# Fitting a minibinder to a DUF1488 family protein

Let's begin with the surface we want to cover. Our target is a DUF1488 family protein from *Allopusillimonas soli*, and the site takes in a strand, the short loop that follows it, one face of a neighbouring helix, and a helical stretch near the N-terminus. A 91-residue minibinder lies across it, mainly using its third and fourth helices. Every structure and outcome here is a computed prediction, plausible but unverified by experiment.

Here is the target: MGEFAKKTEAKFEDDCIRFSWDNADGRRDYEISGAALRQVFGARDNTGSELLEAFERGREQITRAVALSLNAPTDGVTELGTGDFGQEENSNGMAPP

And here is the starting binder: SKMKKDDIIIMMEFIEKMLELLEESDGELSEEAIETYNKYSELFSDSERAGNYFDFLFLIIISLADEGDAEFAYEMLENSYESLERVLSAQ

Predicted starting complex, target first:
């Protein structure tokens, strides 16, 4: 498991990567779908190893998406989708916006 | 768990210094900024909660500054400061 996944306590569950982020007012929980990890960060399938590797590759864009989310309160798991990561960088046949 | 008031105050001082340093370097992460991070990191070595938050905060700053998104890094520091003010006031 990569360094980013260790720091964020990332876990593969239900075809998603779930992770946590410490913030000033407490811990926030996040989820990225396997589909988003495939479309944006190059996961080849929804296996845990592929999704965790894609999660590691996307660390900078995921960090930015988390940073943007910190401007609003949360009372549950925050779902990050393809629209939260800016440009699509996956070359697996996904059309650009 | 909650951060101690002293840790919140020290964190806010760090943010003020980082805002100053980023402005002096036109949004780039200078050697002085990295040295400042290292000095403040030692202040949280005995506090897991403060240390974890501090590490995540600096991870955001590094990521944004290295990508040339200095305006967003500056905004994030200001928002973090305001969040800490709210947490401090609630205690």
């Amino acid at each position: 498991m990569g360094e980013f996944a260790k720091k964020t306590e990332a876990k593969f569950e239900d075809d998603c990567i779930r992770f946590s982020w410490d913030n000033a007012d407490g811990r926030r929980d996040y989820e990225i779908s396997g589909a988003a990890l495939r479309q944006v960060f190059g996961a080849r399938d929804n296996t845990g190893s592929e999704l965790l590797e894609a999660f590691e590759r996307g660390r900078e864009q995921i960090t930015r998406a988390v940073a943007l989310s910190l401007n609003a309160p949360t009372d549950g798991v925050t779902e990050l989708g393809t629209g939260d990561f800016g440009q699509e960088e996956n070359s697996n046949g996904m059309a650009p916006p | 768990s909650k951060m101690k008031k002293d840790d919140i105050i020290i964190m806010m001082e760090f943010i003020e210094k980082m805002l100053e340093l980023l402005e002096e370097s036109d949004g780039e992460l200078s050697e002085e900024a990295i040295e400042t991070y290292n000095k403040y990191s030692e202040l949280f070595s005995d506090s897991e909660r403060a240390g974890n938050y501090f590490d995540f905060l600096f991870l955001i700053i590094i990521s944004l500054a290295d990508e040339g998104d200095a305006e967003f890094a500056y905004e994030m520091l200001e928002n973090s400061y305001e969040s800490l003010e709210r947490v401090l006031s609630a205690q």

The binder's third helix runs from the target's loop at Ala24, over Trp21 in the strand, to Glu60 and Thr63 in the target's helix. The binder's fourth helix returns past target Ala67, Leu68 and Asn71 to that same loop. Each trial is compared with the best design so far, which I'll call the parent.

## 1. S83L

For this binder, S83L is predicted to help binding. Ser83, in the binder's fourth helix, only grazes target Ala24, whereas leucine rests against both Ala24 and Asp25. The longer, nonpolar side chain probably covers a part of the loop that serine cannot reach. We carry this replacement forward into the new parent.

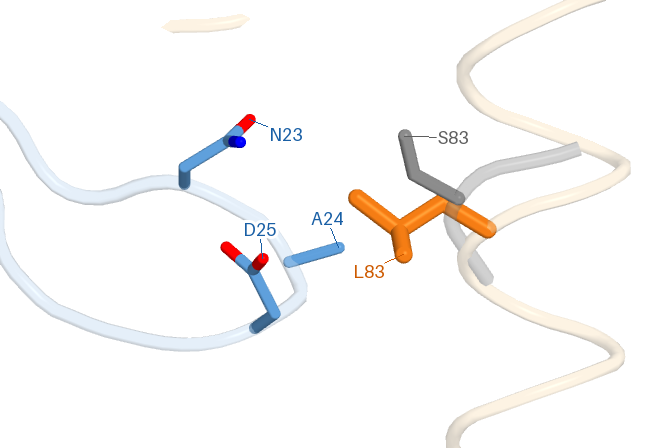
S83L beside target Asn23, Ala24 and Asp25, with the old side chain gray, the new one orange and the target's residues blue. Only one of the repeated predictions is pictured each time, with dashes for its possible hydrogen bonds; the description keeps to bonds found in a majority of the models.

## 2. F72W

The F72W change is expected to hurt binding badly. Phe72, also in the binder's fourth helix, lies on target Ala67 and Leu68. Tryptophan keeps Leu68 but trades Ala67 for Arg64, while binder Asn52 gains a hydrogen bond to target Asp22. Perhaps the double ring is too bulky to settle where phenylalanine does. We keep the parent.

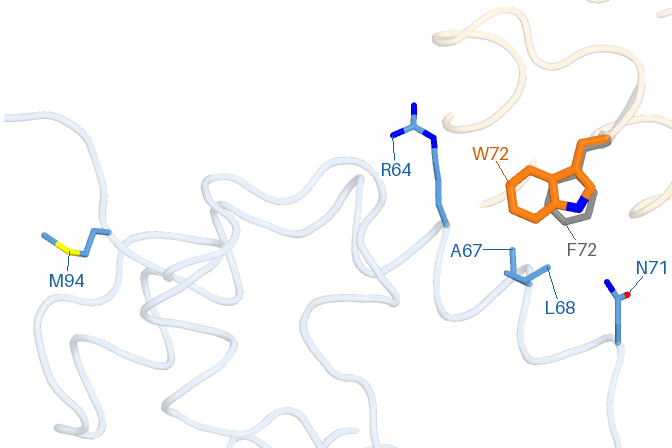
F72W with target Arg64, Ala67, Leu68, Asn71 and Met94.

## 3. F56W

In the modelled complex, F56W is a strongly affinity-reducing change. From the binder's third helix, Phe56 spans target Lys7, Thr8, Trp21 and Asp22. Tryptophan retains only Trp21, and binder Ser63 loses its hold on target Glu60 and Thr63. Despite new contacts from binder Arg49 and Asn52, the larger ring seems to unseat this helix. Phenylalanine stays.

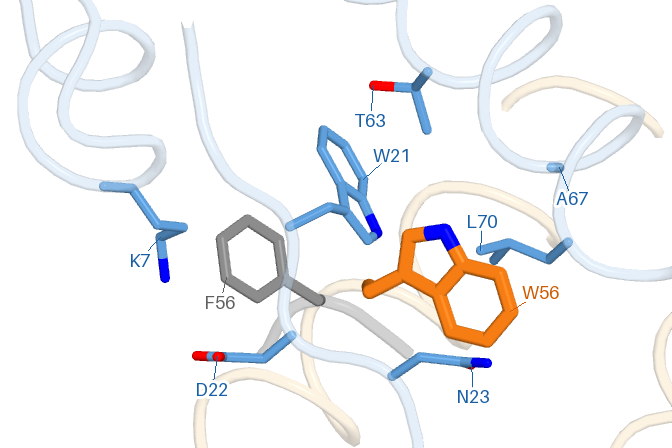
F56W among target residues including Lys7, Trp21, Asp22 and Thr63.

## 4. L83E

L83E in the binder greatly weakens predicted binding to the target. Glutamate still touches target Ala24, but where leucine lies against target Asp25, we now have two negative charges close together. Repulsion and the loss of nonpolar cover plausibly both contribute. Leucine remains in the parent.

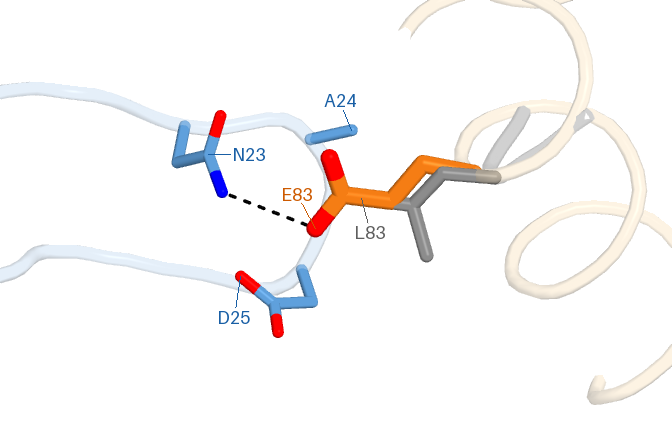
L83E next to target Asn23, Ala24 and Asp25.

## 5. Y53N

The Y53N variant is predicted to leave this binder far less able to bind the target. Tyr53, in the binder's third helix, lies along target Asp22, Asn23 and Ala24. Asparagine hydrogen-bonds to the Asp22 backbone and still touches Asn23, but misses Ala24. Binder Arg49 and Ser63 also lose their hydrogen bonds to the target's backbone. The new polar contact apparently cannot replace a broad aromatic face, and we keep tyrosine.

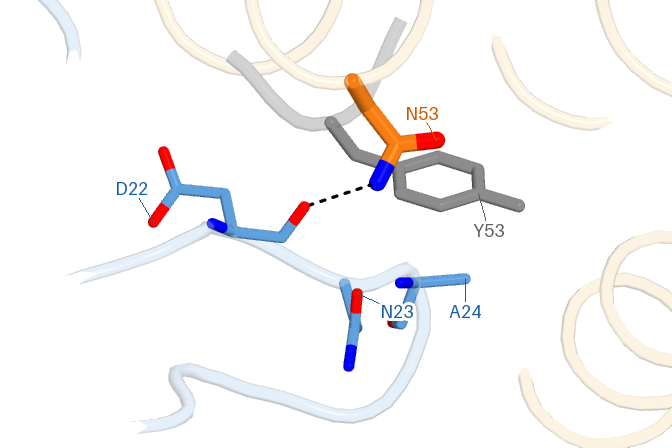
Y53N alongside target Asp22, Asn23 and Ala24.

## 6. F56Q

The computed outcome of F56Q is a less stable complex. Glutamine stays against target Trp21 and hydrogen-bonds to the backbone of Lys7 and Asp22, but gives up the ring's wider packing. Binder Arg49 gains a salt bridge to target Asp22, while binder Asp55 loses one to target Lys7. An amide must shed water to make such hydrogen bonds, which may leave little net gain. The parent stands.

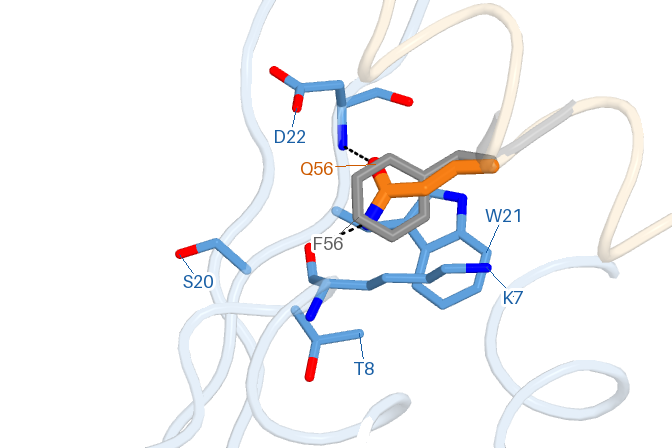
F56Q with target Lys7, Thr8, Ser20, Trp21 and Asp22.

## 7. E67I

For this binder, E67I is expected to help binding. Glu67, late in the binder's third helix, sits near the like charge of target Glu60. Isoleucine instead nestles against Glu60 and Arg64 on the target. Binder Ser63 swaps its hydrogen bond to target Glu60 for packing, and binder Phe72 now reaches target Arg64.

Remember that charged side chains have hydrocarbon stems. Isoleucine probably takes advantage of those stems while also removing a repulsion. The parent now carries S83L+E67I.

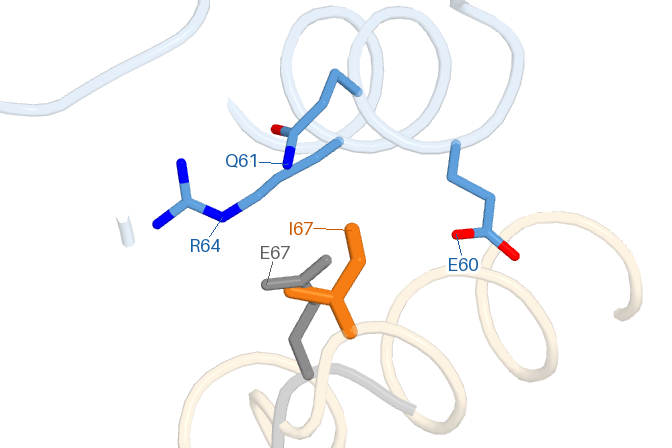
E67I facing target Glu60, Gln61 and Arg64.

## 8. L83T

The L83T change sharply hurts predicted binding. Threonine touches target Ala24 and Asp25, just as leucine does, and binder Met76 even picks up target Ala67, so the contacts alone don't explain the loss. A shorter, partly polar side chain may simply cover the loop less well. We keep leucine.

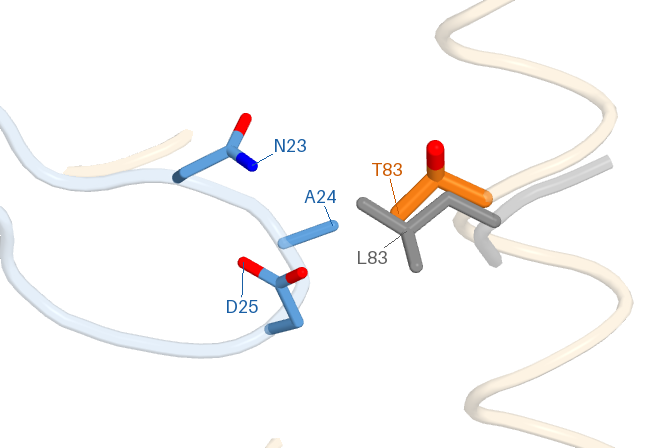
L83T beside target Asn23, Ala24 and Asp25.

## 9. F56G

For the binder in complex with the target, F56G is modelled as affinity-reducing. With the ring gone, only a faint touch on target Trp21 remains. Binder Tyr53 and Met76 gain contacts, while binder Ile67 slips off target Glu60 and binder Phe72 off target Arg64. Together with tryptophan and glutamine, glycine suggests that this spot suits a nonpolar group about the size of phenylalanine, which we retain.

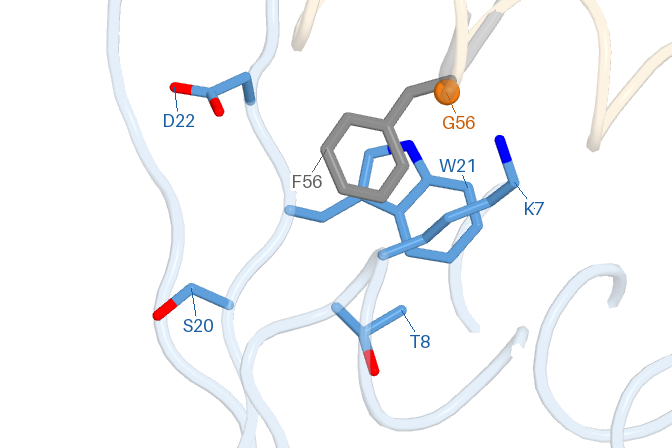
F56G with target Lys7, Thr8, Ser20, Trp21 and Asp22.

## 10. V87Q

V87Q in the binder leaves predicted binding about as it is. Val87, toward the end of the binder's fourth helix, leans on target Ala24 and Asp25. Glutamine exchanges that for a hydrogen bond to the Ala24 backbone, and binder Met76 gains target Ala67 and Leu70. It looks like an even trade, and the replacement is not carried forward.

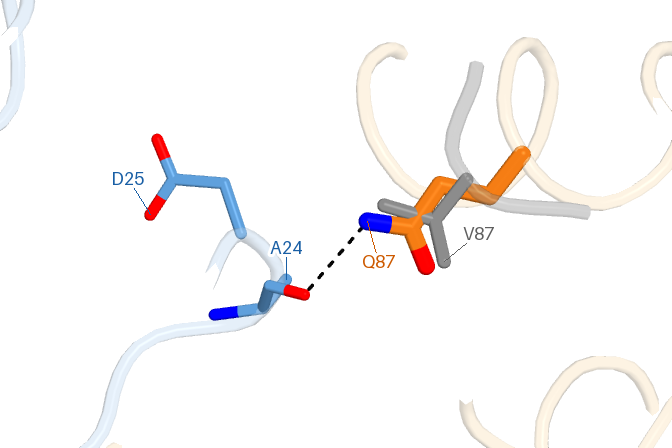
V87Q near target Ala24 and Asp25.

## 11. M3E

The M3E variant is expected to leave this binder much less able to bind the target. Met3, in the binder's N-terminal loop, rests on target Ala24. The variant cannot be placed reliably on the target, so we have no new contacts to interpret. A negative charge may be unwelcome by this acidic loop, but that is a guess. Methionine stays.

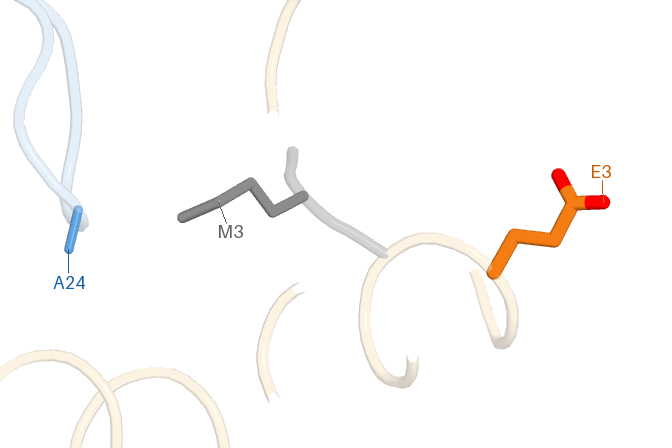
M3E, superimposed on the parent's pose, with target Ala24.

## 12. I60F

The predicted outcome of I60F is a greatly destabilized complex. Ile60, in the binder's third helix, bridges Trp21 on the target's strand and Thr63 and Ala67 on its helix. Phenylalanine keeps these and adds target Val66 and Leu70. However, binder Ser63 parts from target Glu60, and binder Leu64 from target Arg64. The ring may prop the helices apart, gaining contacts at its neighbours' expense. We stay with isoleucine.

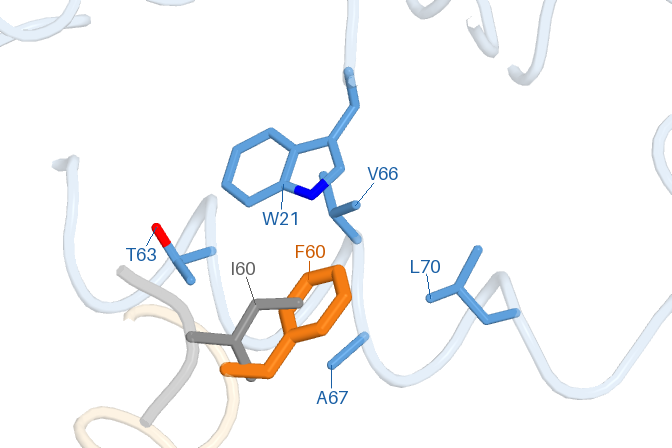
I60F among target Trp21, Thr63, Val66, Ala67 and Leu70.

## 13. F72M

For this binder, F72M is computed to be roughly binding-neutral. Methionine meets target Arg64, Ala67 and Leu68, as the parent's phenylalanine does, although binder Val87 loses touch with target Ala24. So an aromatic ring seems optional here, provided the side chain is nonpolar and fits. With no clear gain, the parent is unchanged.

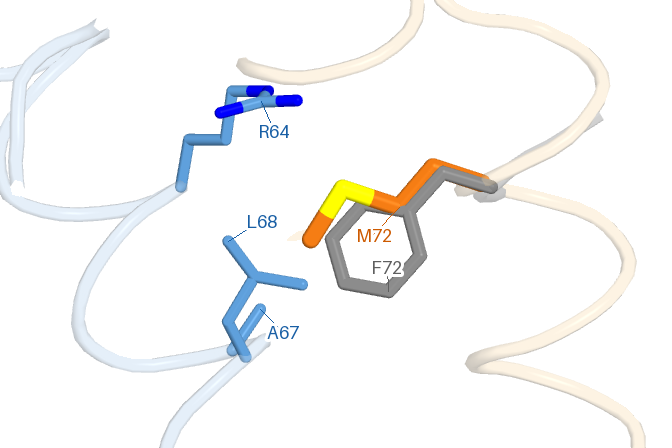
F72M facing target Arg64, Ala67 and Leu68.

## 14. L59F

The L59F change is predicted to hurt binding severely. Leu59, in the binder's third helix, sits against target Phe4 and Trp21. Phenylalanine keeps Trp21 but meets Lys7 in place of Phe4. Binder Asp55 and Met76 gain contacts, while binder Ile67 loses target Glu60 and binder Val87 loses target Ala24. The rigid ring probably fits leucine's space poorly and shifts the binder. We keep leucine.

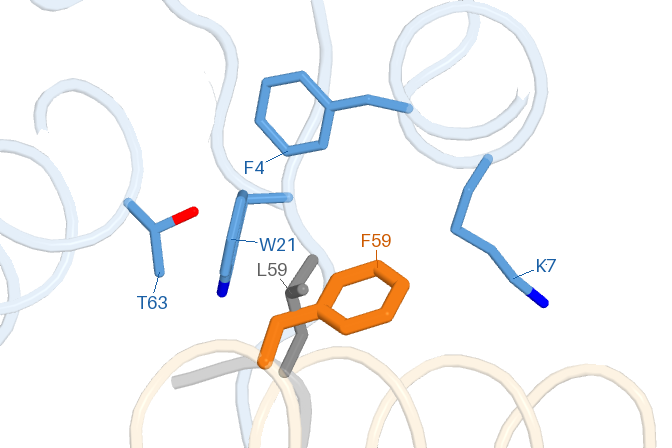
L59F with target Phe4, Lys7, Trp21 and Thr63.

## 15. R49K

In the modelled complex, R49K reduces affinity by a large margin. Arg49, early in the binder's third helix, hydrogen-bonds to the backbone of target Asn23 and Ala24. Lysine keeps the charge but bonds only to Asn23. Elsewhere, binder Asn52 and Met76 gain contacts, and binder Val87 leaves target Ala24. It is tempting to blame the missing hydrogen bond, though this comparison cannot establish that. Arginine stays.

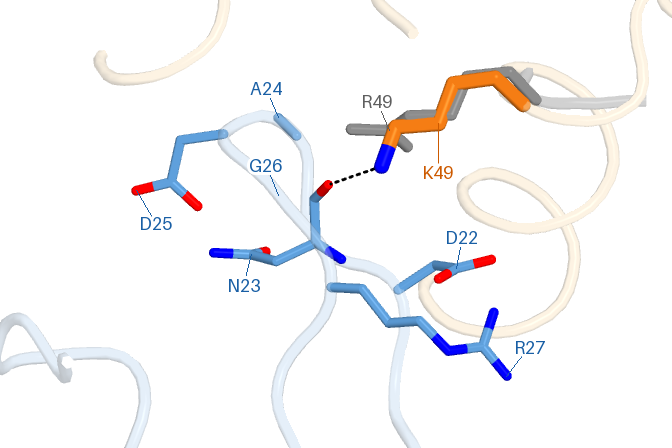
R49K beside the target stretch from Asp22 to Arg27.

## 16. I67G

I67G in the binder is expected to weaken binding drastically. Glycine gives up isoleucine's packing against target Glu60 and Arg64, and merely brushes target Glu88. Nearby, binder Ile60 loses target Thr63, and binder Ser63 loses target Glu60. Since glycine is uncharged too, isoleucine's advantage over glutamate likely involves its packing as well as relief from repulsion. We retain isoleucine.

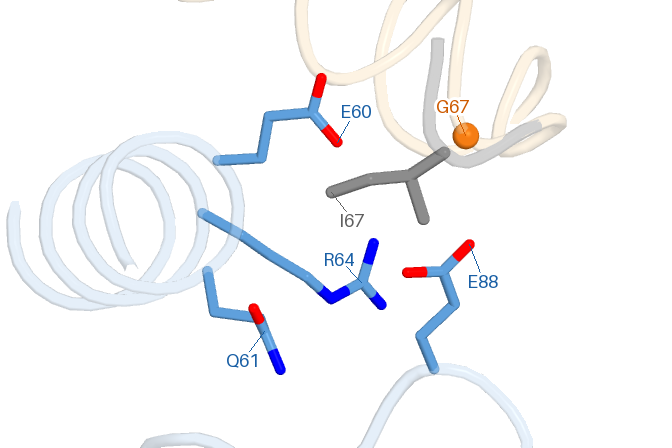
I67G with target Glu60, Gln61, Arg64 and Glu88.

## 17. R49L

The R49L variant is predicted to leave this binder about as able to bind the target as its parent. Leucine forfeits arginine's hydrogen bonds to target Asn23 and Ala24 and makes no lasting contact of its own. Lost hydrogen bonds alone therefore cannot account for the lysine result. Binder Met76 and Val87 change contacts in the same way in both variants, leaving the difference unexplained. The parent stands.

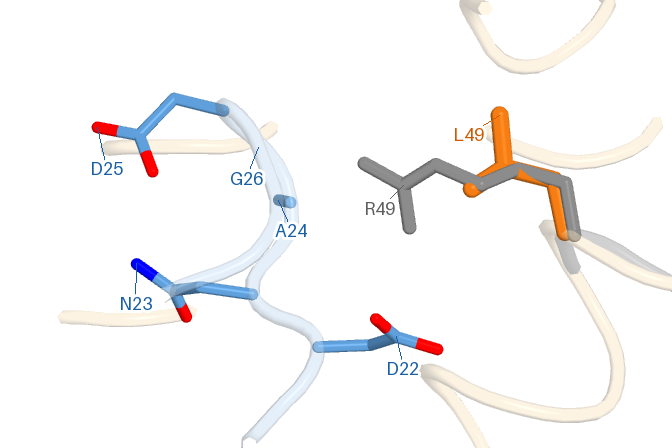
R49L beside the target stretch from Asp22 to Gly26.

## What this target wants

Our best design is S83L+E67I. It is predicted to bind far better than the starting binder, and its interface is modelled with confidence.

Here is its sequence: SKMKKDDIIIMMEFIEKMLELLEESDGELSEEAIETYNKYSELFSDSERAGNYFDFLFLIIISLADIGDAEFAYEMLENSYELLERVLSAQ

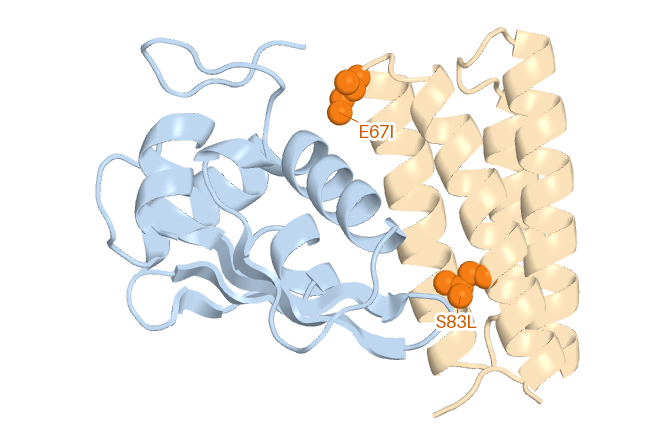
The whole final complex, with the target pale blue, the binder pale orange and the S83L+E67I side chains as orange spheres.

At the centre, around target Trp21, the predictions favor closely fitted nonpolar side chains: binder Phe56, Leu59 and Ile60. Along the target's Asn23 to Asp25, they favor cover from binder Met3, Tyr53 and Leu83. On the target's helix, they favor binder Ile67 against Glu60 and Arg64, and either phenylalanine or methionine at binder position 72.

Salt bridges from binder Asp55 to target Lys7 and binder Asp69 to target Arg64 border this packing, as does a hydrogen bond from binder Asn79 to target Asn71, though no trial replaces those residues. There is some freedom too: binder position 87 tolerates glutamine, and position 49 tolerates leucine, though not lysine.

Finally, the predictions warn against extra bulk at binder positions 56, 59, 60 and 72, against small or polar substitutes at 53, 56, 67 and 83, and against negative charge at 3, 67 and 83. What they favor overall is nonpolar cover of the appropriate size, even where the target's surface is charged.